The target is a DUF930 domain-containing protein from Stappia.

Target sequence: MSVPPPSPSGKATDRLTQAPSRQREMVEARTLYTSRLRDTALGRASLADLALADPEEQIFQLCTYEAVEQLRREHPDRRFDYAIAEAREEATLSGLALEAKGAAIQGRDRWYDLSFRCEVASDLMAVTAFSYLLGAEITRPERDDLDLPTGGPVH

Starting minibinder sequence: MKKIDENMSKREKRKVAYEESIKILKEIVKIPGLSAIELYKEFIKKWKENKSLKPNFELFIIFFYEDLE

Structure prediction before any mutation:
Amino acid sequence: MSVPPPSPSGKATDRLTQAPSRQREMVEARTLYTSRLRDTALGRASLADLALADPEEQIFQLCTYEAVEQLRREHPDRRFDYAIAEAREEATLSGLALEAKGAAIQGRDRWYDLSFRCEVASDLMAVTAFSYLLGAEITRPERDDLDLPTGGPVH
Amino acid sequence: MKKIDENMSKREKRKVAYEESIKILKEIVKIPGLSAIELYKEFIKKWKENKSLKPNFELFIIFFYEDLE
Repeated sequence: MSVPPPSPSGKATDRLTQAPSRQREMVEARTLYTSRLRDTALGRASLADLALADPEEQIFQLCTYEAVEQLRREHPDRRFDYAIAEAREEATLSGLALEAKGAAIQGRDRWYDLSFRCEVASDLMAVTAFSYLLGAEITRPERDDLDLPTGGPVH
Repeated sequence: MKKIDENMSKREKRKVAYEESIKILKEIVKIPGLSAIELYKEFIKKWKENKSLKPNFELFIIFFYEDLE
């Protein structure tokens, strides 16, 4: 009489002991902050001035504003304060969707790689979808090669 | 004050616009008692004095972000 074979050990223990790598998967935004700009006098004035720019500039600025808002709230200790959509390479604009695979974001005068995808409403007044991947800190030699600004606006 | 040259690359224009906007903002914040909307109006006024420059909405948001809340 043969003994039953042992149960297969199908446990994914290595996956359970590892936190998900947020640096490898896009974070999908659940709240969109550009839609709140119209709720204040300052936001409405800013939107009115931005609407005088050409549509591509409007999209770029709305998307980088949304990026800073998303990342500063998710990573408050880094005090993110400025993003550049095209730090390493040009972004791709397809209609109202902006994809920035070579973006960068600054906080505490340090720069970090950033990838994001951003969709803007047809009236160009708000972001309607946003996702991002925060990358590693950009080294000082790379900052110099990329001409990234120093001495950011905060502190 | 450095002006943006029409022959500059997109990256150069962005860098100059950033640096000049920071200079303007650092001058304006020395004026005591201005609210966020008053600072915004002063920034836009000084920006428009240079007809070759577009408003830089990104830098306004970044510089006054803590004051909006």

All structures, and all judgments of whether a mutation helps, harms or preserves binding, are computed rather than measured.

## Position 56

What does phenylalanine in place of the binder's Asn56 do? It is predicted to improve binding greatly. Asparagine in this loop only grazes target Gln61, whereas the ring rests against target Glu57, plausibly burying more surface. Other contacts shift and may contribute: binder Arg14, for example, now reaches target Glu56 and Phe60. This mutant becomes the working design.

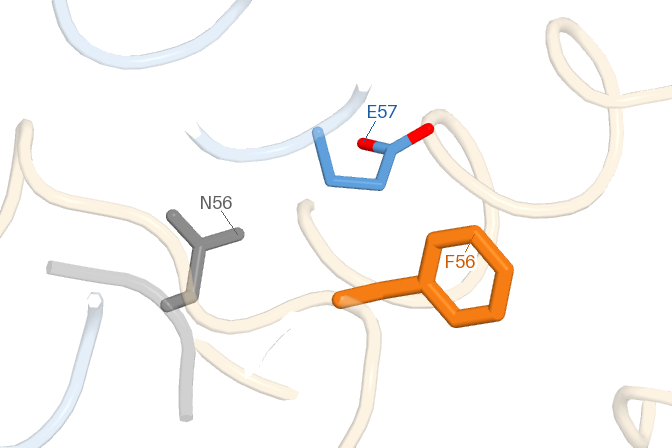
Phenylalanine (orange) in place of Asn56 (gray), with target Glu57 (blue). Here and below, any dashes link polar atoms that lie close in one sampled model; a bond that most other predictions lack is treated as absent in the text.

## Position 58

How does proline in place of Glu58, in the same binder loop, fare? The mutation is predicted to stabilize the complex and is carried forward. Glutamate's hydrogen bonds to target Gln61 and Tyr82 disappear, but the backbone of binder Phe57 gains one to Gln61. Proline itself hardly meets the target, so it may work by holding the loop in a suitable shape.

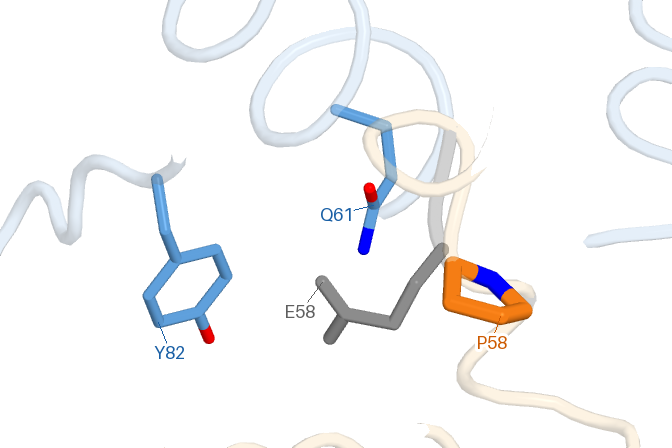
Proline in place of Glu58, with target Gln61 and Tyr82.

## Position 22

Does leucine in place of Ile22, in the binder's first helix, matter? Predicted binding stays about level, and isoleucine remains. The contact moves from target Pro153 to Gly151, suggesting that either hydrophobic shape can lie along this target loop.

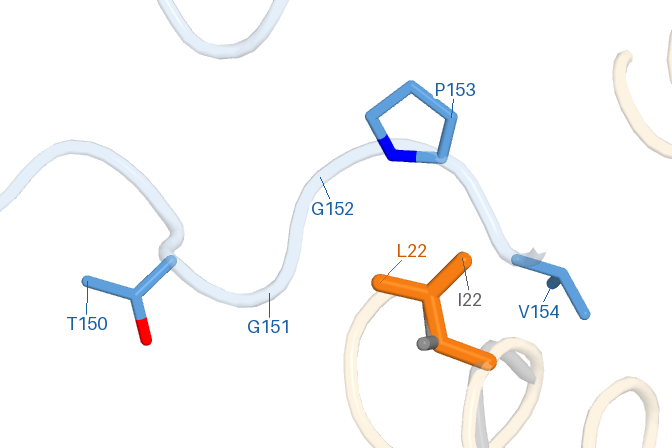
Leucine in place of Ile22, with target Thr150 through Val154.

## Position 67

What follows from proline in place of Asp67, late in the binder's third helix? The complex is predicted to be about as stable, so aspartate stays. A hydrogen bond to target His155 is lost, as is binder Glu66's salt bridge to target Arg72. New contacts, including binder Leu68 against Arg72, may compensate.

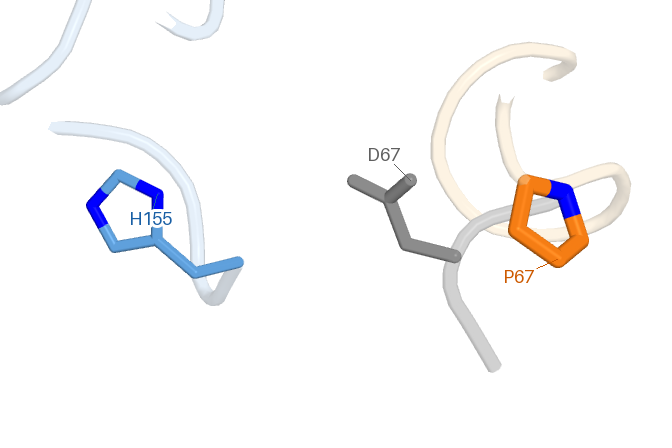
Proline in place of Asp67, with target His155.

## Position 10

What about arginine in place of Lys10, in the binder's first helix? It is predicted to preserve binding and is not adopted. Both positive side chains form a salt bridge with target Glu56, and arginine's extra packing there seems to add little.

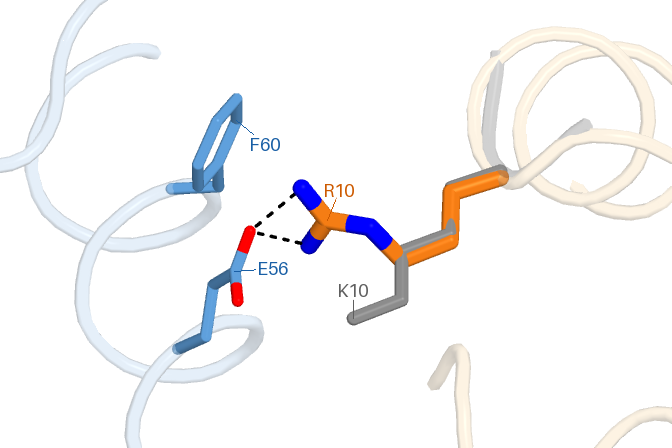
Arginine in place of Lys10, with target Glu56 and Phe60.

## Arginine at position 63

How does the binder's third helix take arginine in place of Phe63? Modelled binding hardly changes, and phenylalanine stays. The ring lies against target Tyr65, Val68, Glu69 and Arg72. Arginine keeps much of that packing and pairs with Glu69, but repulsion from Arg72 may cancel the benefit.

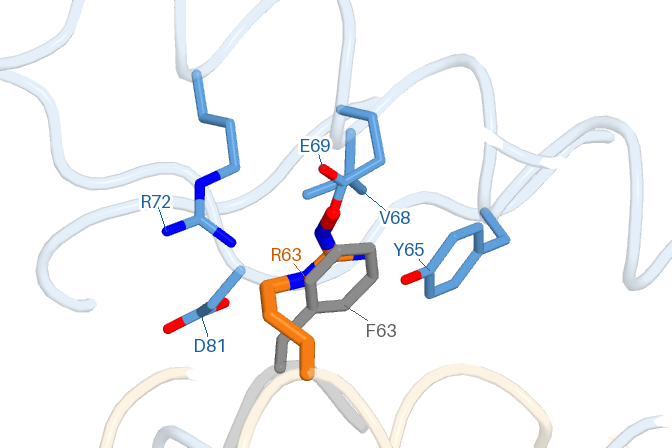
Arginine in place of Phe63, with target Tyr65, Val68, Glu69 and Arg72.

## Tyrosine at position 63

And tyrosine in place of the binder's Phe63? Predicted stability is similar, leaving the working design unchanged. Tyrosine hydrogen-bonds to target Arg72 and touches Asp81, while giving up target Tyr65, Val68 and Glu69, apparently an even exchange.

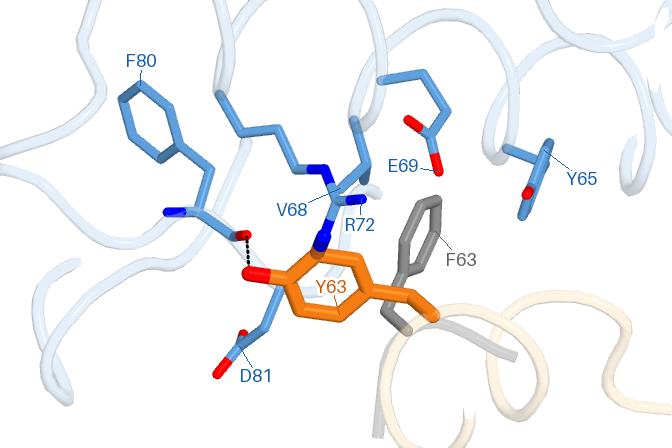
Tyrosine in place of Phe63, with target Tyr65, Val68, Glu69, Arg72 and Asp81.

## Position 65

What happens with leucine in place of the binder's own Tyr65? This third-helix mutation is predicted to improve binding and joins the working design. Both side chains touch target Leu42, and a smaller, wholly nonpolar one may suit that neighbor better. Binder Glu66 also no longer sits near the like-charged target Glu69, though the contacts do not settle the cause.

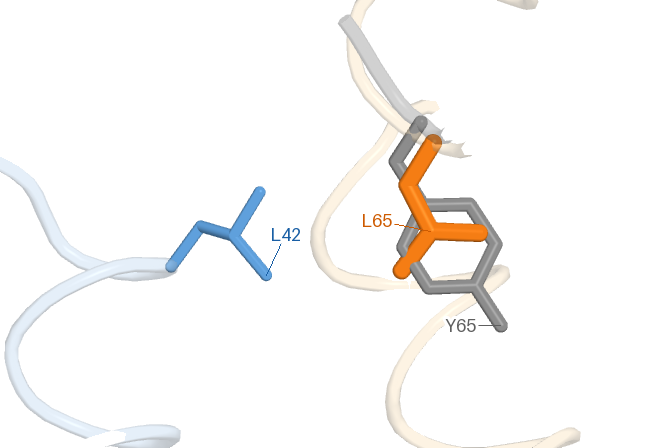
Leucine in place of binder Tyr65, with target Leu42.

## Asparagine at position 63

Does asparagine in place of the binder's Phe63 make a difference? Little change in binding is predicted, and the ring is retained. The small amide hydrogen-bonds to target Tyr65 and Glu69, perhaps offsetting lost packing against target Val68. Several neighboring contacts rearrange too.

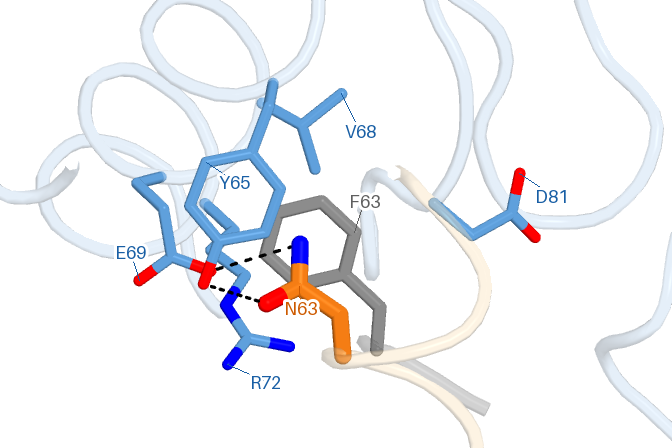
Asparagine in place of Phe63, with target Tyr65, Val68, Glu69 and Arg72.

## Position 57

What comes of serine in place of Phe57 in the binder's loop? The mutant is predicted to bind about equally well and is set aside. The ring's contacts with target Ser46, Asp49 and Leu50 vanish. Serine instead sits against target Gln61, and the backbone hydrogen bond switches from Gln61 to target Tyr82. Binder Lys10 and Arg11 also change partners, so an adjusted pose may absorb the loss.

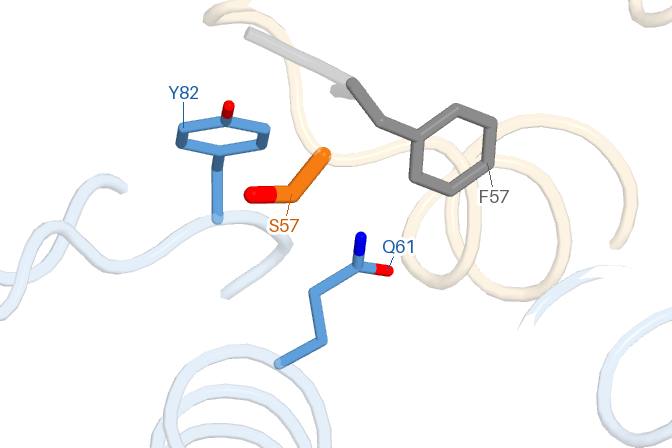
Serine in place of Phe57, with target Gln61 and Tyr82.

## Position 37

How does phenylalanine in place of Ile37, in the binder's second helix, compare? Computed stability holds steady, so isoleucine stays. Where isoleucine skims target Ala41, Leu42 and Ala45, the ring settles against Ala41 and Leu42. Closer hydrophobic contact here brings no evident reward.

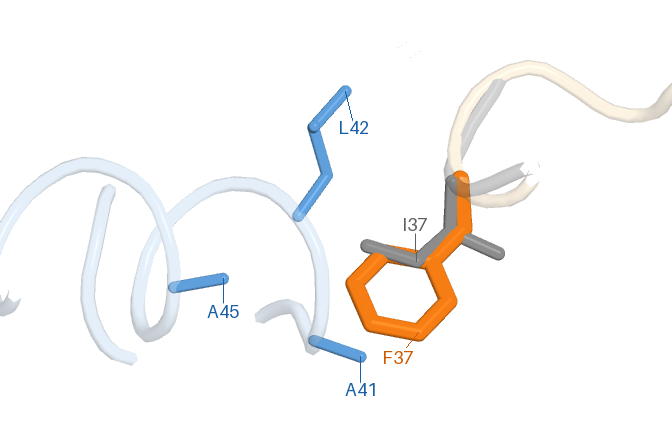
Phenylalanine in place of Ile37, with target Ala41, Leu42 and Ala45.

## Position 15

What is the effect of tryptophan in place of Lys15, in the binder's first helix? It is predicted to destabilize the complex and is dropped. Lysine lies along target Asp147 and Pro149, forming a salt bridge with the aspartate. Tryptophan touches target Tyr82, Ile84, Leu148 and Pro149, but that broader packing apparently cannot replace the charge pair.

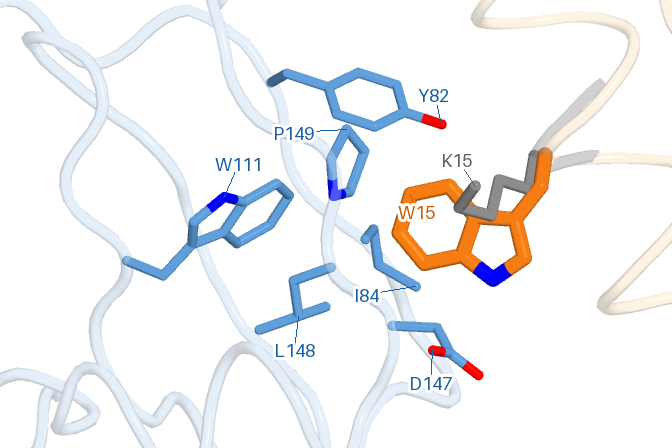
Tryptophan in place of Lys15, with target Tyr82, Ile84, Asp147, Leu148 and Pro149.

## Position 14

Next door on the binder, what does glutamine in place of Arg14 do? It is predicted to leave binding much as it was, and arginine is kept. Arginine forms salt bridges with target Glu57 and Glu86 and leans on Phe60, while glutamine only brushes target Tyr82 and Ile84. Binder Lys10 picks up Glu86, which may partly explain why so much lost contact is tolerated.

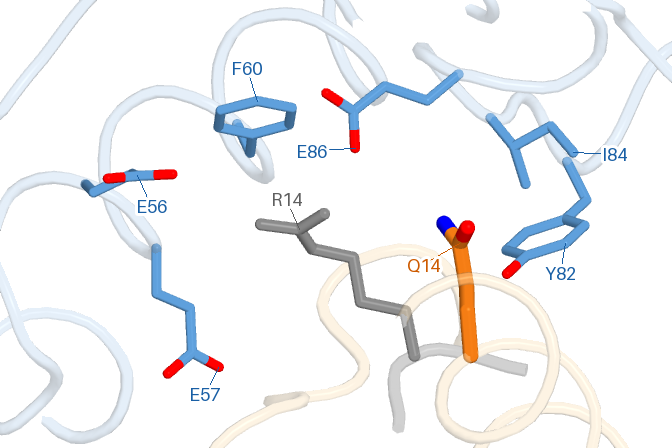
Glutamine in place of Arg14, with target Glu57, Phe60, Tyr82, Ile84 and Glu86.

## Position 64

How does isoleucine in place of Phe64, in the binder's third helix, perform? It roughly matches the working design in predicted binding and is not carried forward. Both residues contact target Asp81 and Pro153, suggesting that an aromatic ring is optional here.

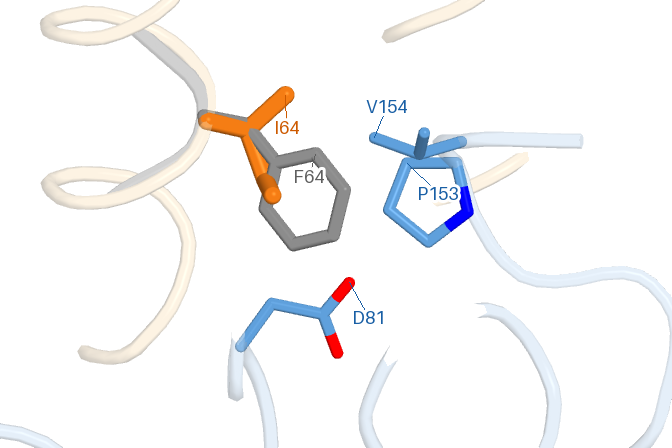
Isoleucine in place of Phe64, with target Asp81, Pro153 and Val154.

## Position 26

Does methionine in place of Lys26, in the binder's first helix, alter the picture? The predicted effect is neutral, so lysine remains. Lysine scarcely reaches target Gly151 and Pro153. Methionine makes fuller contact with the nonpolar proline ring, seemingly too little to matter.

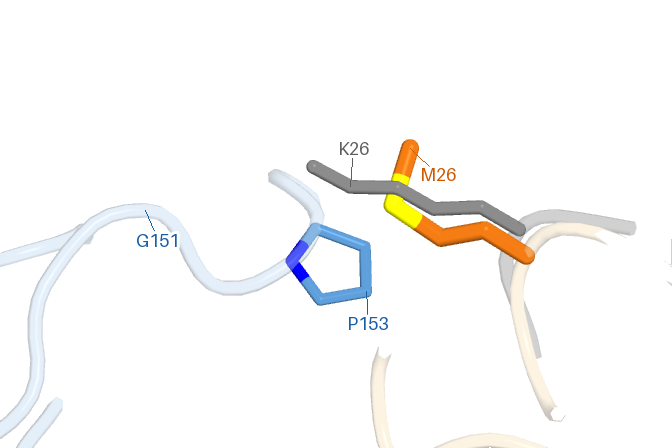
Methionine in place of Lys26, with target Gly151 and Pro153.

## Position 63 alongside Leu65

With Leu65 now in the binder, what does arginine in place of Phe63 do? Once again it is predicted to preserve binding, and phenylalanine stays. Arginine pairs with target Glu69 but approaches the positive target Arg72 and Arg73, and the ring's contacts with target Tyr65 and Val68 are lost. The gains and costs appear to balance.

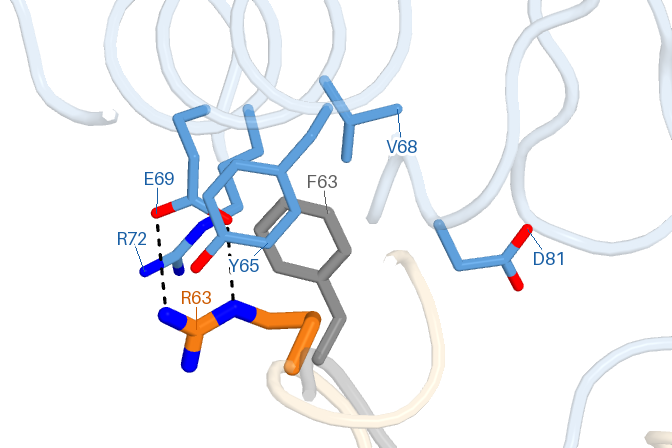
Arginine in place of Phe63, with target Tyr65, Val68, Glu69, Arg72 and Asp81.

## What the predictions favor

The best design combines Phe56, Pro58 and Leu65 and is predicted to bind far better than the starting minibinder.

Its sequence: MKKIDENMSKREKRKVAYEESIKILKEIVKIPGLSAIELYKEFIKKWKENKSLKPFFPLFIIFFLEDLE

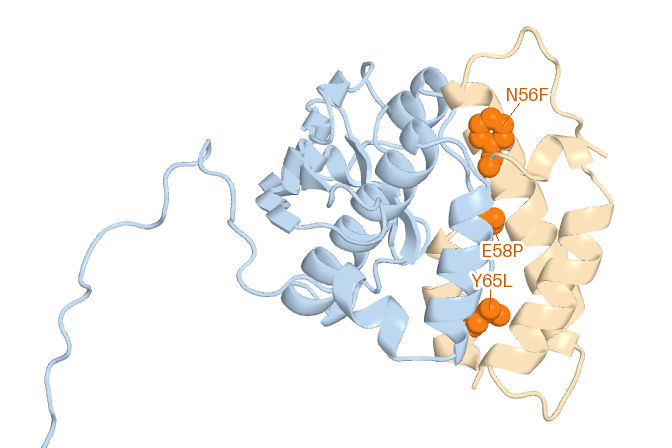
The whole final complex, with the target pale blue, the binder pale orange and side chains that differ from the start as orange spheres.

The predictions favor a binder loop with phenylalanine at 56, against target Glu57, and proline at 58, near target Gln61. In the third helix, they prefer leucine to tyrosine at 65, beside target Leu42.

The first helix presents positive side chains to acidic target residues. Lysine or arginine serves at 10, opposite Glu56, and lysine is favored at 15, opposite Asp147, while the charge at 14 appears dispensable.

Binder Tyr18 and Tyr40 add packing and hydrogen bonds to target Gln106 and Asp49, respectively, and binder Leu59, Phe60 and Ile62 supply hydrophobic contact, although none of these was varied. Binder position 63 accepts aromatic, positive or small polar side chains, and 57 tolerates serine.

The change to avoid is trading Lys15's salt bridge for tryptophan's bulk. Extra hydrophobic contact at binder positions 26 and 37 offers no predicted advantage.